# A nanobody against a DUF1573 domain-containing protein from Aureispira

Target sequence: MKLLFFLCVLSFSFSSAAQTIELAEMDINDAGYTLLDFGVIKAKKTTKRELILINTGDKDLIISSLEEGCHCTSIKIQKKVIKPNQRIKIVLKWRPINDSEFNSSVMIHSNASNYPQLWIQIEGNVEEG

Starting nanobody, numbered sequentially along the chain: QVQLVESGGGLVQAGGSLRLSCAASERISSLRALGWFRQAPGKEREFVAAILSRSGFTDYADSVKGRFTISRDNNKNTISLQMNSLKPEDTAVYYCAASSTTKRMRTPGAYDHWGQGTQVTVSS

The predicted pose of the binder on its target:
Amino acid sequence: MKLLFFLCVLSFSFSSAAQTIELAEMDINDAGYTLLDFGVIKAKKTTKRELILINTGDKDLIISSLEEGCHCTSIKIQKKVIKPNQRIKIVLKWRPINDSEFNSSVMIHSNASNYPQLWIQIEGNVEEG
Amino acid sequence: QVQLVESGGGLVQAGGSLRLSCAASERISSLRALGWFRQAPGKEREFVAAILSRSGFTDYADSVKGRFTISRDNNKNTISLQMNSLKPEDTAVYYCAASSTTKRMRTPGAYDHWGQGTQVTVSS
């Protein structure tokens, strides 16, 4: 008498944190640091990048503040309360002064459980205009 | 081949302070991440603090945040760890480490170069 083999498919459910922050198509390191490379740009000219911020959690993501590391950078966001799975645009502008690399950065402060302080480092190959 | 040498360890009373230094054989600005890790007897090596060499971005383990400060001095080619309000549980061998990547700055396995360690002992 042969026993039937039952295939047990175990589904693993991962509980996500209540609210989590991600950036589309960008890797954020284990400390909440990411690098945005503007490539080759001209000194004393403003260059723009648009990023997509995603609430990957199941509760509202609330942005408490945005911080620019220097007057050479600006960050703007469409709204500060981001519903679960909602994607919103961030606009970054950068106007480097000279060809020297520099610590241009922006920081996003939020109630995110994964990266409550998300650091975006801005770099590029700055050429004299 | 990067060589890292720690100094500044010793015996200190609880509540006291120590400053660790790590001298590098190459320019620290050419490394991507520099960190301090520690290992107590019978425990695994754990993350303490790290600094990214170009940006100056810093990160700390929760257990030391607000008490320890990592810094760099490109002219002396060193990184330092200022340790204030020391507790007996801070007793460990402290290691300086360097990595060619910024992706896993809290993870010992991401660090390619290690110092020999300096003992810190905090008495109650």

All structures and binding outcomes described here are computational predictions, not experimental measurements.

## CDR2 and CDR3 at the target's N29–Y33 stretch

The first design carried D59I in the binder's CDR2, where the aspartate had packed against target A31. According to the model, the mutation likely diminished binding, and the starting sequence remained the reference, the best design so far. The variant had no reliable pose, so the cause was uncertain, though a branched hydrocarbon may have been a poor substitute for a small, charged side chain.

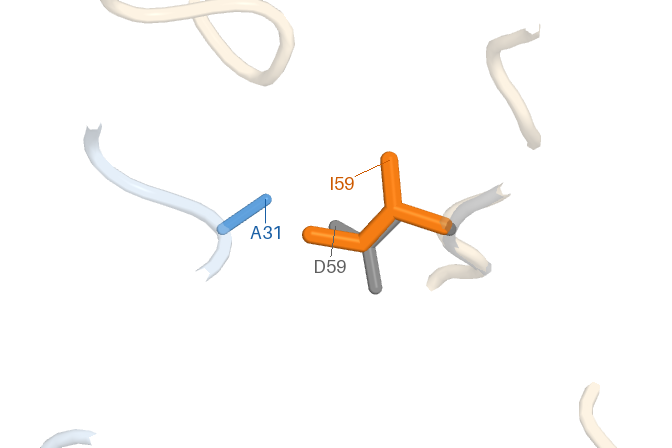
D59I laid onto the reference pose near target A31, with the old side chain gray, the new one orange and target residues blue. Only one of the repeated predictions is pictured each time, with dashes for its possible hydrogen bonds; some don't hold up in repeat predictions, and the text doesn't count them.

F57G removed a CDR2 ring that had rested against target A31, Y33 and W119. In the predictions this seemed to hurt binding, and it was not kept. The model could not place the variant with confidence. Glycine has no side chain to cover those nonpolar surfaces, and it may also have loosened the loop.

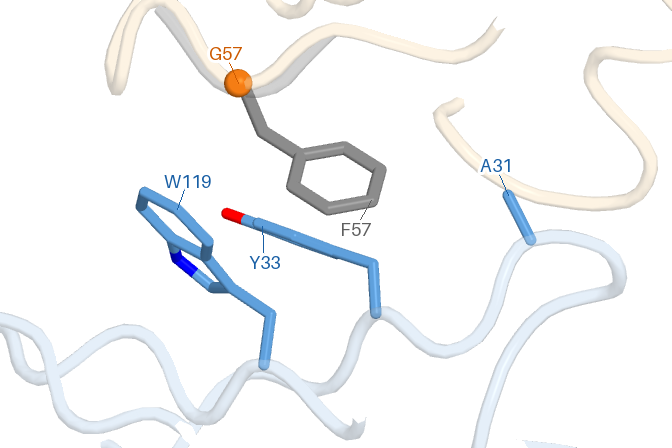
F57G laid onto the reference pose, with target A31, Y33 and W119.

In CDR3, T102L replaced a threonine that had formed a backbone hydrogen bond with target N29. Following this mutation, the binder was expected to hold the target less tightly, and the reference stood. No dependable pose emerged. Leucine is longer than threonine and lacks its hydroxyl, and either difference could have mattered.

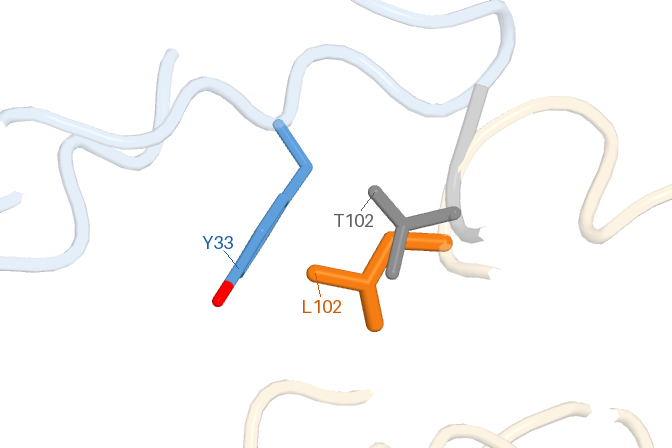
T102L beside target Y33.

G56P changed a CDR2 glycine that had made no steady contact with the target. Predicted binding by the variant surpassed that of the reference, and it became the new reference. The proline packed on target W119, while binder S55 gained a hydrogen bond to target Q121 and binder T102 came to rest on target Y33. Proline rings stack well on aromatic side chains, and the stiffer backbone probably also helped position the loop.

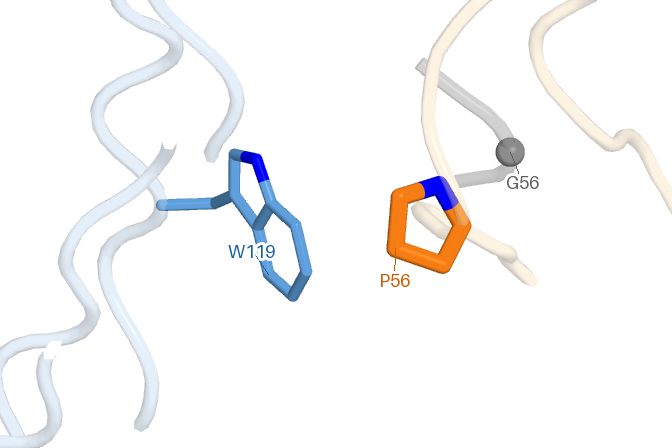
G56P beside target W119.

The next design combined L52Q, D59E and R106N. Binder L52 had packed on target Y33 and binder D59 on target A31, while binder R106 had lain against target D30 and formed a backbone hydrogen bond with it. Predicted affinity fell far below that of the reference, and all three mutations were dropped. The pose was too uncertain to interpret. A polar amide may have suited the tyrosine ring poorly, but no single mutation could be blamed.

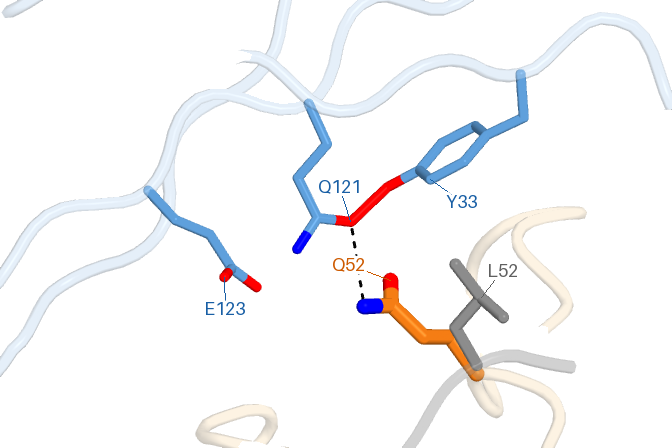
L52Q, one of the three mutations, with target Y33, Q121 and E123.

L52V shortened the binder leucine that lay against target Y33. The model indicated that this likely enhanced binding, and the variant took over as the reference. Valine still packed on Y33, so the contacts alone did not explain the gain. A compact side chain, branched at its beta carbon, may have fitted more easily against the ring.

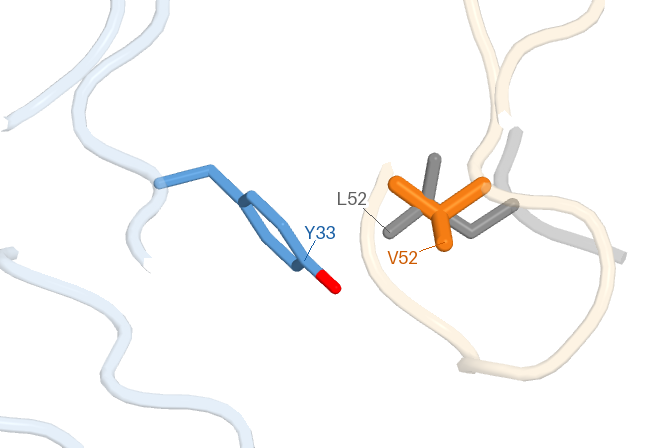
L52V against target Y33.

## Around the target's Y33, Q121 and E123

R32Y, P56S and T102V were tested together. In CDR1, R32 had formed a salt bridge with target E123. Binder P56 had packed on target W119, and binder T102 had touched target Y33 while making its backbone hydrogen bond to N29. The combination seemed to hurt modelled binding and was set aside. The tyrosine found no steady partner and the serine only grazed W119, whereas the valine kept both of the threonine's contacts. Losing the salt bridge or the proline packing could have been responsible, but the effects were not separable.

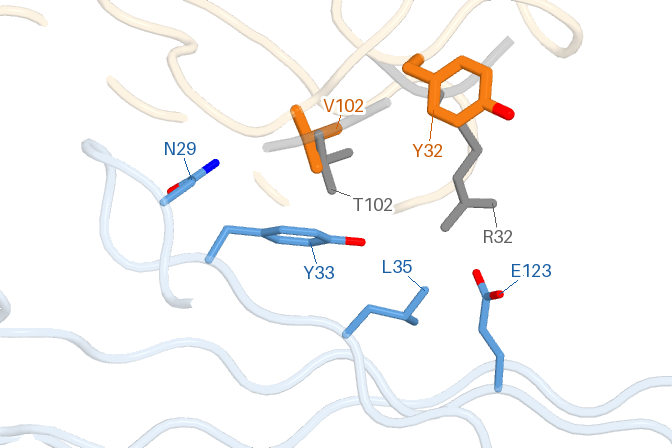
T102V and R32Y, with target N29, Y33, L35 and E123.

S55I replaced the CDR2 serine that had hydrogen-bonded to target Q121. With this mutation the binder was predicted to bind far less tightly, and the reference was unchanged. The isoleucine packed on target Y33, S105, W119 and Q121. However, binder R54 lost a salt bridge with target E101, and binder M105 and R106 both lost their backbone hydrogen bonds to target D30. The added bulk apparently shifted the binder, buying local packing at the expense of polar contacts in both loops.

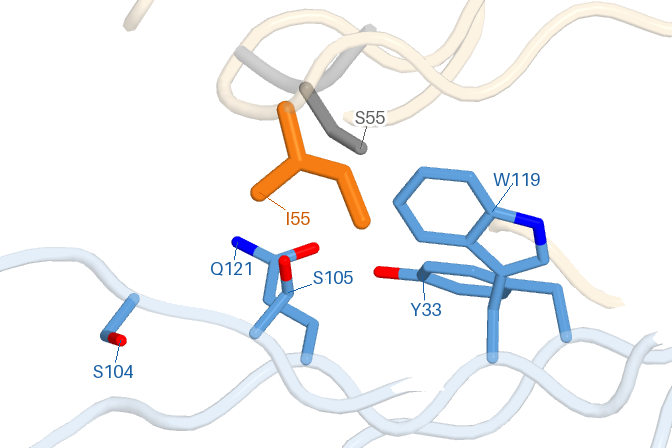
S55I among target Y33, S104, S105, W119 and Q121.

## CDR3 along the target's N29, D30 and A31

T102P altered the binder threonine that contacted target N29 and Y33. Computed binding by this variant trailed that of the reference, so the threonine stayed. Proline preserved both the backbone hydrogen bond and the packing, leaving no obvious explanation in the contacts. Like leucine and valine before it, it lacked a hydroxyl, and it may also have constrained the loop unfavorably.

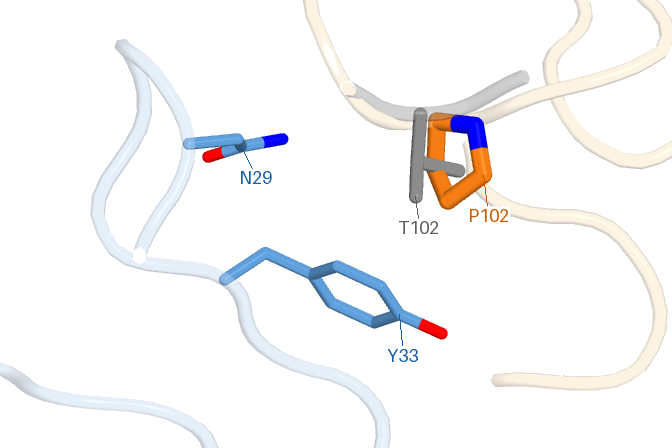
T102P with target N29 and Y33.

R104S exchanged a CDR3 arginine that had only brushed target D30. Predicted affinity stood above that of the reference, and the mutation was carried forward. The serine formed a hydrogen bond with D30. In this design, a short hydroxyl-bearing side chain may have met the aspartate more readily than the long, flexible arginine, despite the latter's complementary charge.

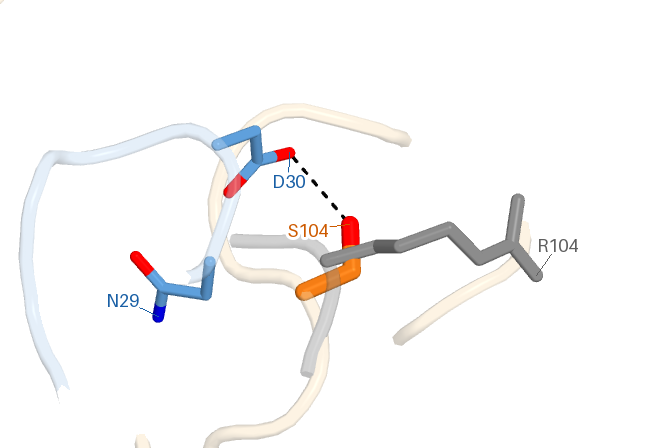
R104S with target N29 and D30.

Another design brought together A33V, S55G and M105F. Binder A33 had no steady target contact, binder S55 had hydrogen-bonded to target Q121, and binder M105 had packed on target A31 while making a backbone hydrogen bond to D30. By the model's account the set likely enhanced binding, and all three mutations entered the reference. The phenylalanine kept the methionine's contacts and also reached target Y33. The valine still had no steady partner, the glycine lightly touched target N103, and binder R54 lost a backbone hydrogen bond to that residue. The added aromatic packing was a plausible contributor, although this design could not apportion the credit.

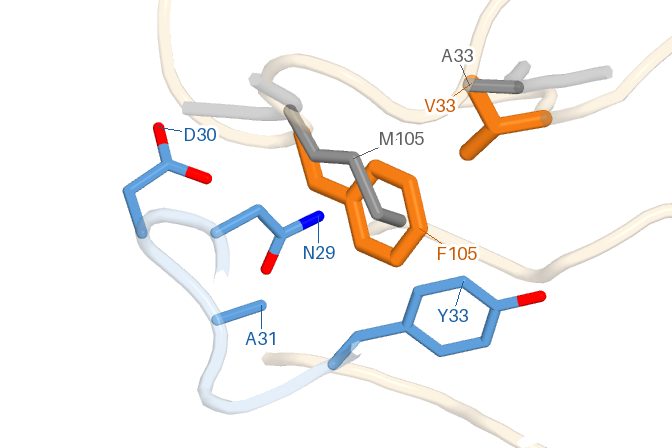
M105F and A33V, with target N29, D30, A31 and Y33.

## CDR2 beside the target's N103 and Y33

G55F put a ring where the binder's glycine had made only glancing contact with target N103. This appeared to hurt predicted binding, and the glycine was retained. The phenylalanine packed on target N103, Q121 and E123. All three are polar, so covering them with a hydrocarbon ring may have displaced water without offering hydrogen bonds in return.

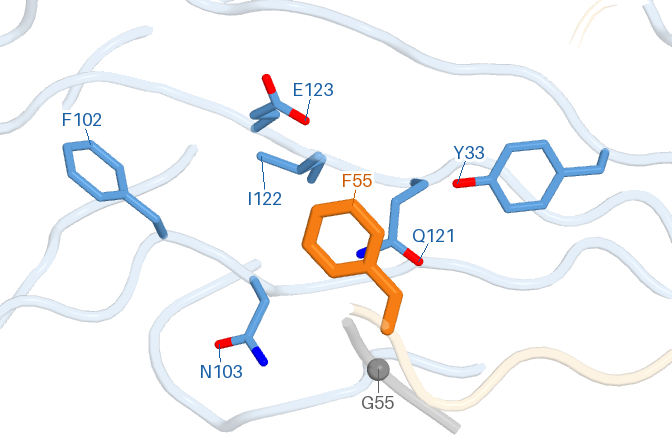
G55F with target N103, Q121, E123 and their neighbors.

V52L restored the starting leucine in place of the binder valine that packed on target Y33. The resulting binder was expected to bind less tightly, and the valine stayed. Leucine also contacted Y33. The result agreed with the earlier exchange in the opposite direction, again suggesting that side-chain shape mattered at this contact.

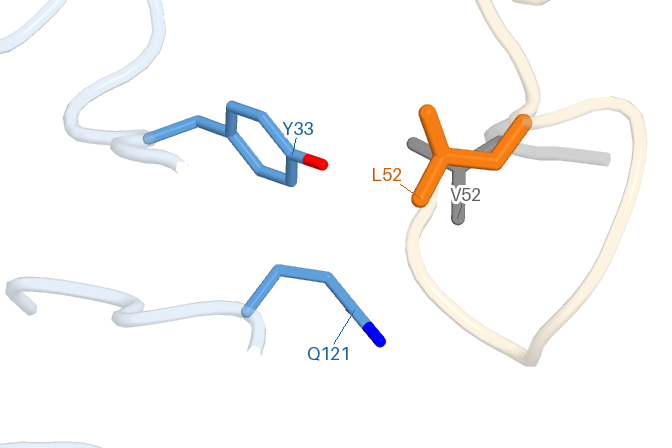
V52L with target Y33 and Q121.

G55L placed an aliphatic side chain at the binder glycine that skimmed target N103. Modelled binding trailed that of the reference by a wide margin, and the mutation was discarded. The leucine packed on target F102, N103 and Q121. Isoleucine, phenylalanine and leucine had now all made new contacts from this position and all fared worse, which suggested a cramped, largely polar site. Size alone did not explain the pattern, since the larger phenylalanine cost less than leucine.

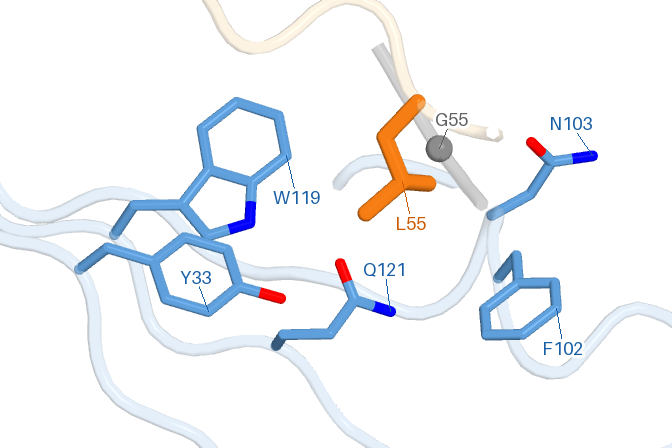
G55L among target Y33, F102, N103, W119 and Q121.

## Both loops over the target's D30, Y33 and W119

S104R returned arginine to the binder position where serine hydrogen-bonded with target D30. Predicted affinity stood about level with that of the reference, which kept its serine. The arginine packed against D30, more closely than it had before. That contact may have offset the lost hydrogen bond, and serine's earlier advantage seemed to depend on the surrounding sequence.

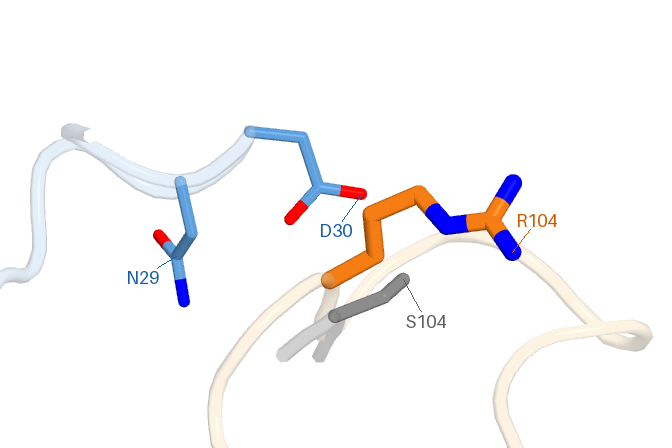
S104R with target N29 and D30.

F105L replaced the CDR3 phenylalanine that packed on target A31 and Y33 and made a backbone hydrogen bond to D30. The model suggested that this likely diminished binding, and the reference stood. Leucine kept the hydrogen bond and the A31 contact but, like the original methionine, did not pack on Y33. This single change supported the inference that the ring was useful because it reached the tyrosine.

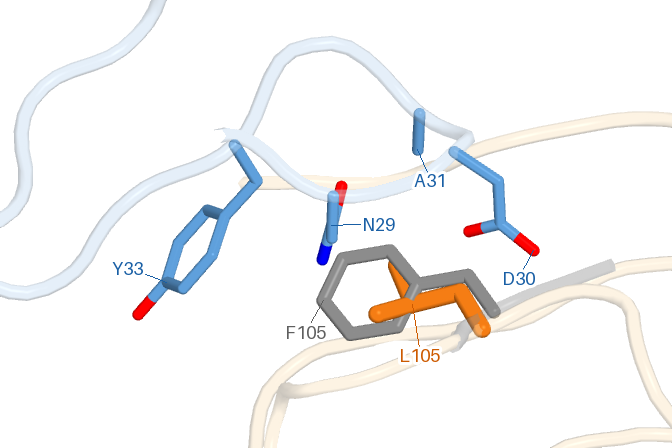
F105L with target N29, D30, A31 and Y33.

R32M, V52I and T102S came as a group. Binder R32 had formed the salt bridge with target E123, binder V52 and T102 had both packed on target Y33, and T102 had also made the backbone hydrogen bond to target N29. Together they seemed to matter little for predicted binding and were not adopted. The methionine gave up the salt bridge and only grazed target Y33 and L35. Isoleucine and serine preserved their predecessors' contacts, and binder R54 gained a backbone hydrogen bond to target Q121. Keeping a beta branch at 52 and a hydroxyl at 102 may have made those changes tolerable, although gains and losses could also have cancelled.

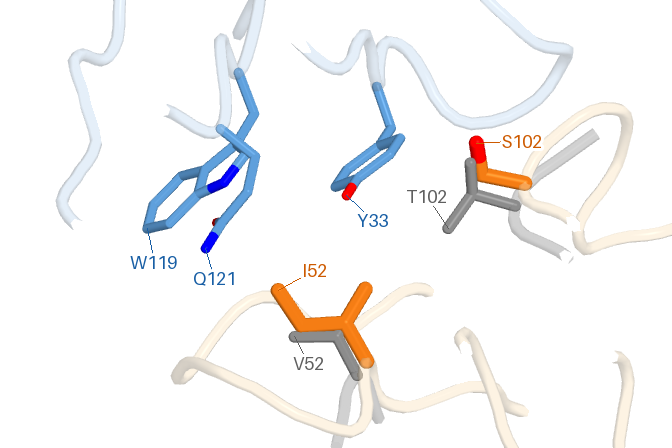
T102S and V52I, with target Y33, W119 and Q121.

F57I substituted a branched aliphatic side chain for the CDR2 ring that lay on target A31, Y33 and W119. After this mutation the binder was predicted to bind less tightly, and the phenylalanine was kept. Isoleucine packed on target Y33, S105, W119 and Q121 but lost A31, and binder P56 lost its contact with W119. Binder R54 gained a backbone hydrogen bond to target Q121 and binder T107 a hydrogen bond to target D30, apparently without making up the difference. Taken with the glycine variant, this suggested that a broad, flat ring best spanned the patch.

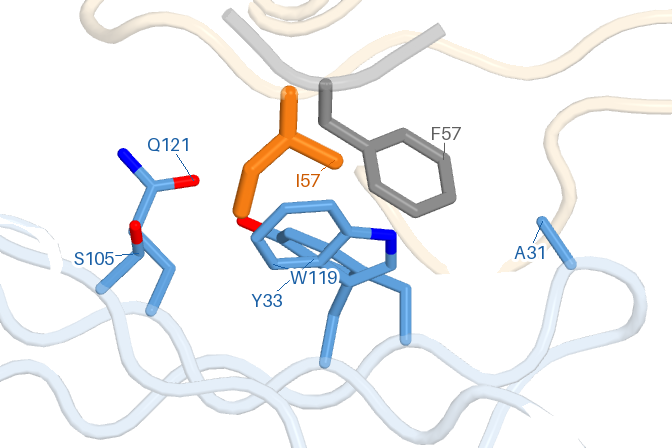
F57I with target A31, Y33, S105, W119 and Q121.

## The interface as a whole

The best design carried A33V, L52V, S55G, G56P, R104S and M105F. Its predicted binding was far better than that of the starting nanobody, and its interface was modelled with confidence.

Its sequence was: QVQLVESGGGLVQAGGSLRLSCAASERISSLRVLGWFRQAPGKEREFVAAIVSRGPFTDYADSVKGRFTISRDNNKNTISLQMNSLKPEDTAVYYCAASSTTKSFRTPGAYDHWGQGTQVTVSS

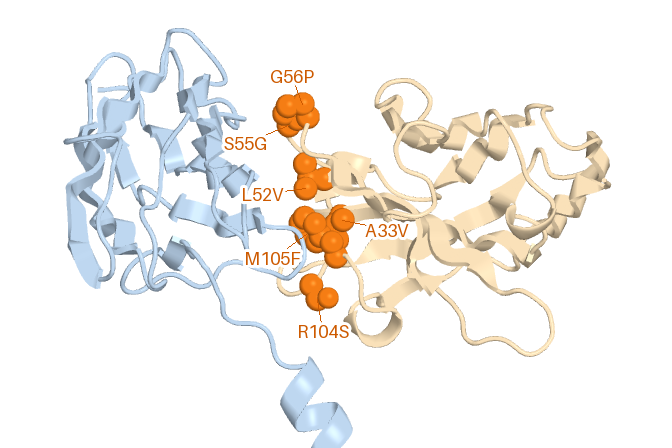
The whole final complex, with the target pale blue, the binder pale orange and the side chains that differ from the start as orange spheres.

The predictions favored well-fitted nonpolar packing on the target's A31, Y33 and W119. On the binder, this meant aromatic rings at 57 and 105, proline at 56 against W119, and a compact, beta-branched residue at 52, with valine the best supported.

They also favored keeping CDR3 hydrogen-bonded to the target's N29–D30 loop, through backbone bonds at binder positions 102, 105 and 106. A small hydroxyl-bearing residue suited 102, and serine suited 104, although arginine matched it in the later setting. Binder D59 was best left against target A31, on limited evidence. Binder R32 paired with target E123, but that salt bridge was never tested alone, and one design lost it with no net predicted cost.

The changes to avoid were bulky hydrophobic residues at binder position 55, where glycine or serine fitted, leucine or proline at 102, and removal of either aromatic ring. Extra contacts did not by themselves improve predicted binding, particularly when they covered polar target residues or cost CDR3 its hydrogen bonds to target D30.